Engineer: The target is a bacterial flavodoxin domain-containing protein.

Target sequence: MSKVSIVYATMTKHSKKLALAIAEELGIEAVNVTEESKPEKVDLLYIVGGIYGGTCNPVLLSFVNKLDKDMVKKVVLVTSSVSESGRCQKQLKTILHEKEIQLLDEITCTGGFLFIKLGHPNKKDIQQVVMKAKSIYVQESVTEL

Starting minibinder: SEEFLEDREDDFIDFILSELVLNGLPSDPVQYVFDNYDSFLSKFYNKYVLPNGNFSDEQKEAILRYLQTPKAKQRVLDIVGRFARLYRKLNQ

Folding the sequences together gives this model.
Amino acid sequence: MSKVSIVYATMTKHSKKLALAIAEELGIEAVNVTEESKPEKVDLLYIVGGIYGGTCNPVLLSFVNKLDKDMVKKVVLVTSSVSESGRCQKQLKTILHEKEIQLLDEITCTGGFLFIKLGHPNKKDIQQVVMKAKSIYVQESVTEL
Amino acid sequence: SEEFLEDREDDFIDFILSELVLNGLPSDPVQYVFDNYDSFLSKFYNKYVLPNGNFSDEQKEAILRYLQTPKAKQRVLDIVGRFARLYRKLNQ
């Protein structure tokens, strides 16, 4: 595994908090993307974003639509929403599948249907997300033997 | 603390954005939220803040007062506007 990156898109600070915590644990940088941002070539991409009423952060969806398999090989989705509808996740999975980009896992920091879990993500929630993200990173390093 | 109240403001914004998507984006989302701000706040407070056993009564009252400030209202409306513009561009 030669290059790992994290991208995030914010409307509020919740997605930024998760992305920066993962970045710190893995010793890499997280990039705040906009609708004008271009993908960079990476082997593993963590995509961190919010879900609103079952739909993705539109900046994040715009960025994912620009990906291709020559640029990004594997993706982990990290969401900080309470949505259980799966509409955003299904849309992202469909896009990644059509682009032949492997989705390794989804990490969700949510509580309850369609509504915000107040006081979250707290330090404990963030640490659980970070631990899952690190586990995937380590497993991918070993698998490439 | 100020960080506590800012985090609740972000929770309120997430609530509003989700409500707008679930109910269909109005033709002028910023004006709609502006005109109905107290209704959004009342729904958010009664559903998420008031029943929260991890918040003290003082914290619940502080959240309600903070979210009624001009500063908080302006930030809420700014983010609603940005979301609505980007959401429509992406979804036609």

Analyst: All structures and binding effects here are computed predictions, not experimental findings.

Engineer: The first trial is L90M, in binder helix 4, where leucine touches target P58, L61 and S62. With only that change, would binding stay the same?

Analyst: Yes, it is predicted to stay about the same. Methionine keeps target P58 and S62, so losing L61 appears to cost little. The starting design remains the current lead.

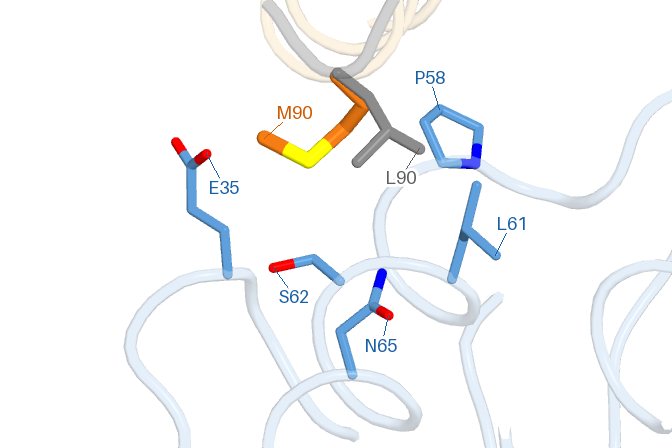
L90M near target P58, L61 and S62, with the old side chain gray, the new one orange and target residues blue. Only one of the repeated predictions is pictured each time, with dashes for its possible hydrogen bonds; the text counts only contacts that most of the models share.

Engineer: L90F changes that same leucine, while L22V shortens a helix 1 contact with target G53. Does the pair strengthen, weaken or preserve binding?

Analyst: Preserves it, by this estimate. Phenylalanine meets target P58 and S62, while valine only grazes G53. Neither leucine seems essential, but neither change is kept.

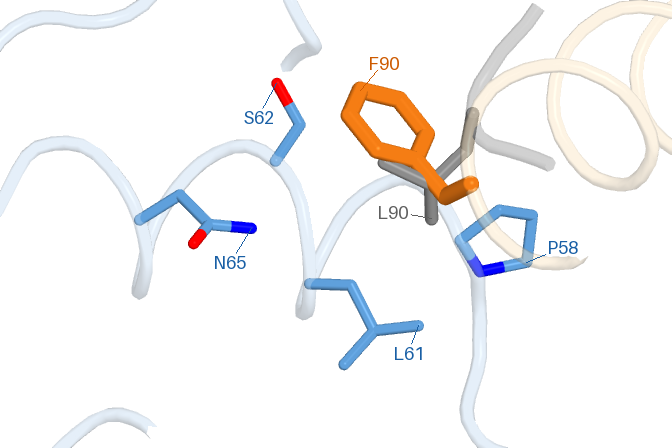
L90F beside target P58, L61 and S62.

Engineer: Now E6W, D11I and Y48N. In binder helix 1, E6 forms a salt bridge with target K13, and D11 hydrogen-bonds to target H14. In helix 2, Y48 touches target F115 and L118. Does binding go up, down or stay flat?

Analyst: Sharply down, in the prediction. No reliable bound arrangement emerges. Losing several contacts together may be responsible, but no single change can be blamed.

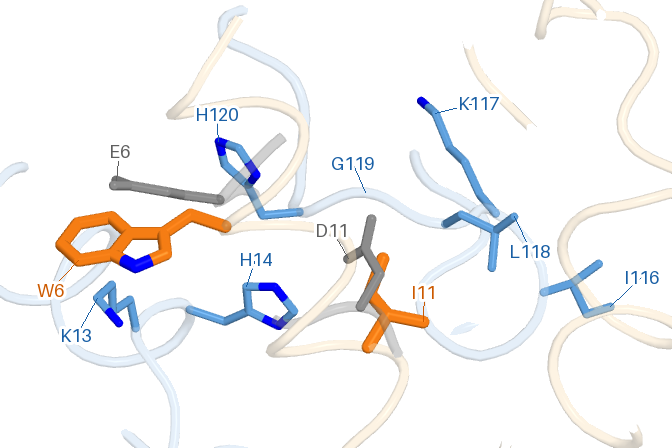
D11I and E6W with target K13, H14, I116 and L118.

Engineer: E6Y and Y48L revisit two of those positions, alongside D14S in helix 1, where aspartate hydrogen-bonds to target T12 and touches Y52 and I116. Could these tighten the hold?

Analyst: No, the modelled hold stays similar, and none is kept. Tyrosine and serine only brush the target, while leucine retains target L118. The contacts don't explain why so little suffers.

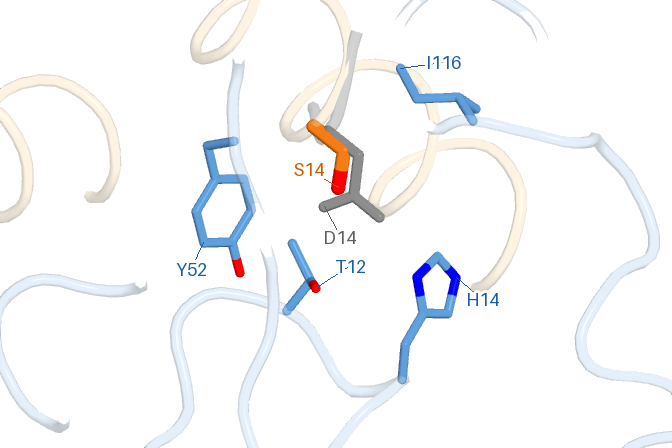
D14S near target T12, H14 and Y52.

Engineer: Quick check on D14E alone, lengthening that aspartate beside target T12: gain, loss or wash?

Analyst: A predicted gain, making this the current lead. Glutamate hydrogen-bonds to both target T12 and H14, although binder D11 loses its bond to H14. The extra carbon probably helps the side chain reach both partners.

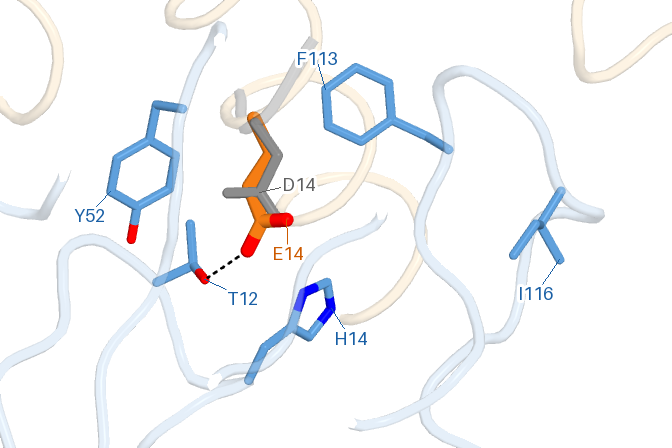
D14E near target T12, H14 and Y52.

Engineer: Binder S18, in helix 1, hydrogen-bonds to the backbone of target G53. Is S18D an upgrade or a downgrade?

Analyst: A computed downgrade. Aspartate keeps that bond and adds contact with target Y52. In this setting, those contacts may not repay the cost of pulling water away from a charge.

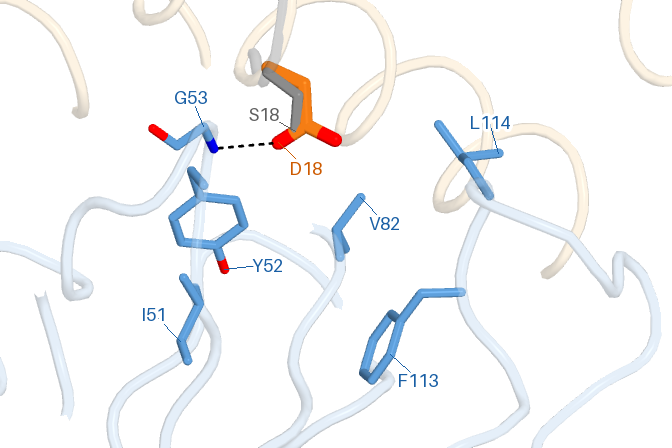
S18D beside target Y52, G53 and V82.

Engineer: Next come V21M, N52S and L90A. Binder V21, in helix 1, touches target G53; loop residue N52 grazes target L118; and L90 meets target P58 and S62. Would binding remain the same?

Analyst: No, it is predicted to increase, and all three enter the current lead. Methionine reaches target T55, serine has no lasting contact, and alanine keeps P58. Methionine's reach along the target loop may help, though this trial doesn't isolate it.

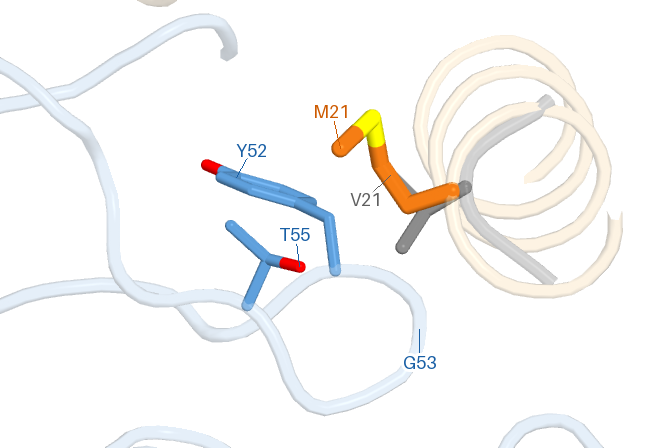
V21M with target Y52, G53 and T55.

Engineer: S18D returns, replacing the serine bonded to target G53, now with F55V, where a binder loop rests on target L118. Is binding strengthened, weakened or preserved?

Analyst: Strengthened, by this estimate, so both join the current lead. Aspartate keeps the bond to target G53, touches V82 and hydrogen-bonds to S83. Valine makes no stable contact, and binder D11 and F44 also leave target L118. An added polar partner may now make the charge worthwhile, but F55V or the previous trial's changes could underlie the reversal.

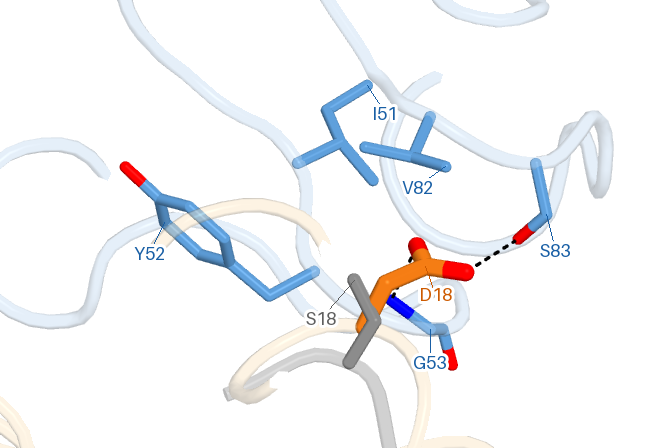
S18D with target G53, V82 and S83.

Engineer: Binder E14 now hydrogen-bonds to target T12 and lies against H14. Up, down or flat for E14Q?

Analyst: Down, as modelled. Glutamine instead bonds to the backbone of target I51 and touches Y52, while binder D18 loses its bond to target S83. The neutral amide seems to choose different partners, unsettling its neighbor.

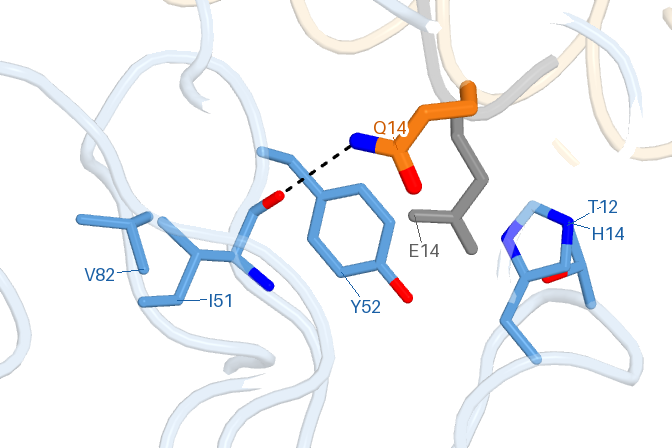
E14Q among target T12, H14, I51 and Y52.

Engineer: Binder M21 spans target Y52, G53 and T55; L22 touches target G53; and I79, in helix 4, meets target M11. Could M21V, L22S and I79V give a tighter hold?

Analyst: No, a looser one is predicted. Binder V21 misses target T55, S22 only skims G53, and V79 retains target M11. The smaller side chains probably cover the target loop less well.

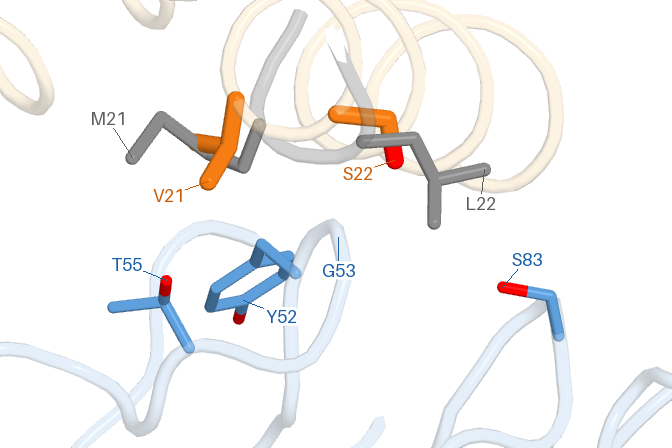
M21V and L22S beside target Y52, G53 and T55.

Engineer: D18M replaces the aspartate bonded to target G53 and S83. Gain, loss or wash?

Analyst: A predicted loss. Methionine lies against target I116 instead, and that nonpolar contact apparently cannot replace the hydrogen bonds.

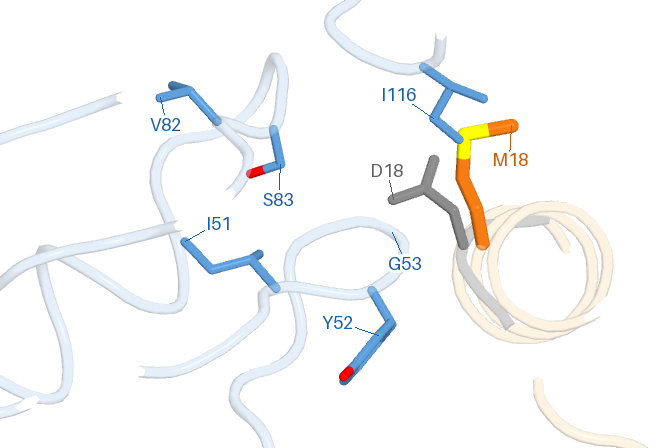
D18M with target G53, S83 and I116.

Engineer: E3L changes a helix 1 residue with no regular target contact, and E14T replaces the glutamate against target T12 and H14. Upgrade or downgrade?

Analyst: A downgrade in predicted binding. Leucine also finds no partner. Threonine bonds to target H14 and touches Y52 but loses T12. Its shorter reach is a plausible cause, though E3L could contribute.

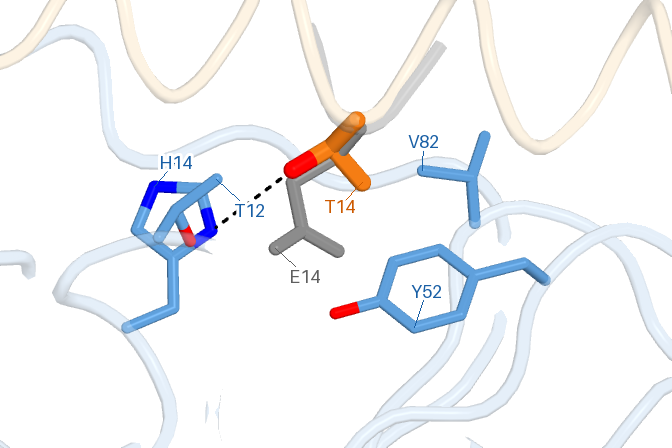
E14T near target T12, H14 and Y52.

Engineer: Binder R8, in helix 1, hydrogen-bonds to the backbone of target G119. If R8Q were the only change, would binding remain the same?

Analyst: Yes, roughly the same is expected, and arginine stays. Glutamine rests against target I116, perhaps offsetting the lost bond.

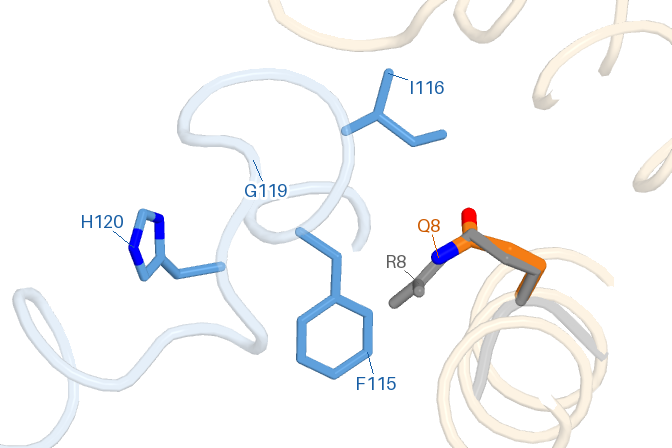
R8Q beside target I116 and G119.

Engineer: What is your estimate for M21V alone, replacing the methionine across target Y52, G53 and T55: stronger, weaker or preserved binding?

Analyst: Much weaker, by this estimate. Valine keeps target Y52 and G53 but loses T55, suggesting that methionine's length matters. The contacts don't explain why the drop is milder alongside L22S and I79V.

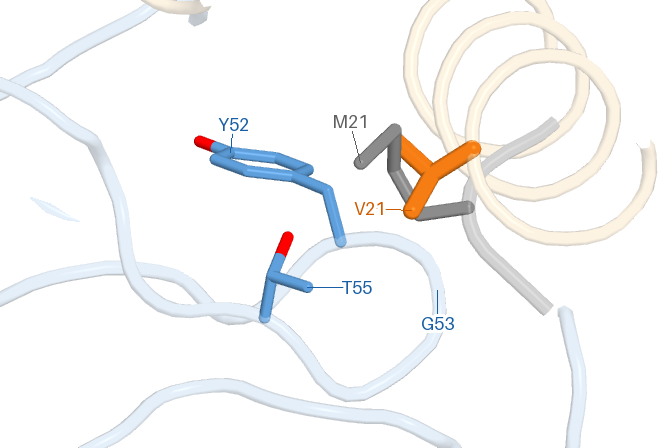
M21V with target Y52, G53 and T55.

Engineer: E14F replaces the glutamate bonded to target T12, while F44M changes a helix 2 residue now without steady contact. Up, down or flat?

Analyst: Flat, in the prediction, so neither is kept. Phenylalanine lies against target H14, Y52, S81 and V82, and methionine brushes F115. Broad aromatic packing may compensate for the missing hydrogen bond.

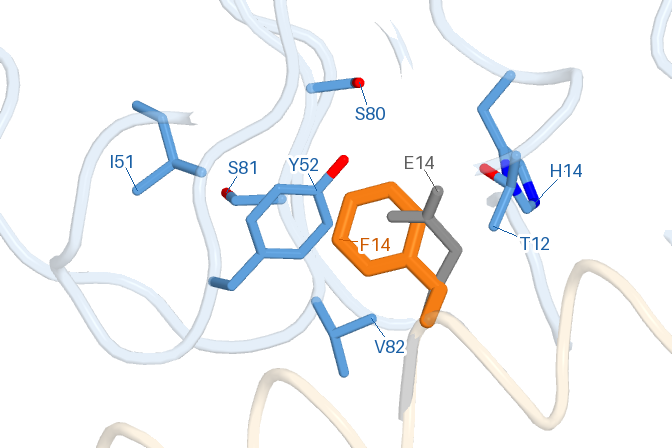
E14F among target H14, Y52, S81 and V82.

Engineer: Binder L17, in helix 1, sits against target M11 and Y52. Could L17F tighten the hold?

Analyst: No, the modelled hold is far looser. Phenylalanine keeps target Y52, but both it and binder R82 lose M11. The rigid ring probably fits poorly where leucine bridges two side chains.

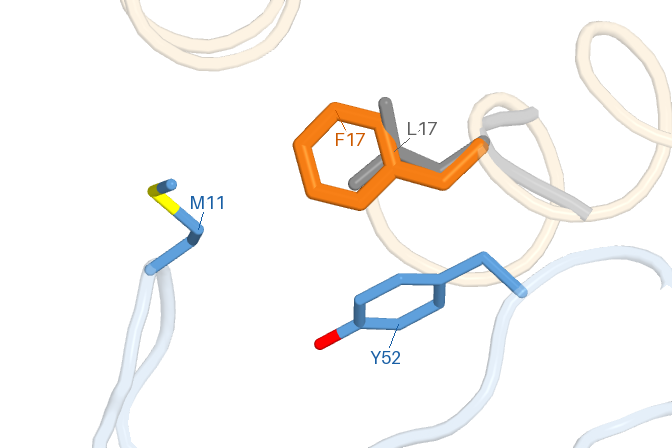
L17F beside target M11 and Y52.

Engineer: Take R8E, I79K and L86F. Binder R8 bonds to target G119, while in helix 4, I79 touches target M11 and L86 meets target P58 and V59. Gain, loss or wash?

Analyst: A computed loss. Glutamate touches target L118, lysine bonds to M11's backbone, and phenylalanine adds E35. Binder positions 79 and 82 both stop packing against target M11, a possible cause, though the changes aren't separated.

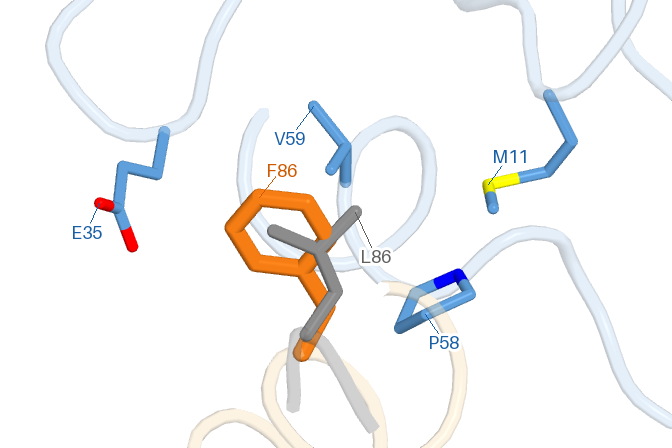
L86F near target E35, P58 and V59.

Engineer: Binder L17 touches target M11 and Y52; R82, in helix 4, also meets M11; and L86 covers target P58 and V59. Is L17K with R82I and L86A an upgrade or a downgrade?

Analyst: A large predicted downgrade. The new lysine keeps only target Y52, isoleucine hardly reaches M11, and alanine retains P58 and V59. Putting a charge in leucine's hydrophobic site may be costly, although all three changes could contribute.

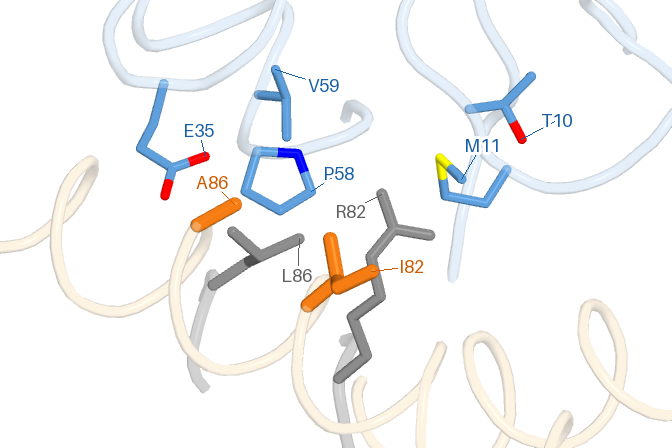
L86A and R82I with target M11, P58 and V59.

Engineer: Which design is best overall?

Analyst: The one carrying D14E, S18D, V21M, N52S, F55V and L90A. It is predicted to bind far better than the start, with a confidently modelled interface.

Its sequence: SEEFLEDREDDFIEFILDELMLNGLPSDPVQYVFDNYDSFLSKFYNKYVLPSGNVSDEQKEAILRYLQTPKAKQRVLDIVGRFARLYRKANQ

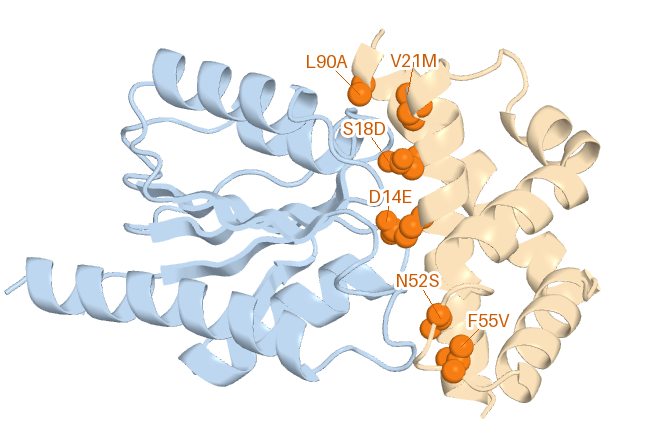
The whole final complex, with the target pale blue, the binder pale orange and side chains that differ from the start as orange spheres.

Engineer: What does this target want from a binder?

Analyst: The predictions favor an interface carried by binder helix 1 and supported by helix 4. The clearest preferences are leucine at 17, bridging target M11 and Y52, and a long, flexible methionine at 21, reaching target T55. At binder position 14, they favor glutamate against target T12 and H14, though phenylalanine is tolerated alongside F44M. Aspartate at 18 is favored in the setting where it bonds to both target G53 and S83.

Binder D7 and D10 pair with target K17 and K13, while binder I79, F83 and L86 cover the patch around target M11 and P58, though no trial isolates these. Position 90 appears permissive.

On the binder, the predictions argue against phenylalanine and possibly charge at 17, valine at 21, methionine at 18, and glutamine or probably threonine at 14. They favor keeping target M11 covered with well-fitting side chains.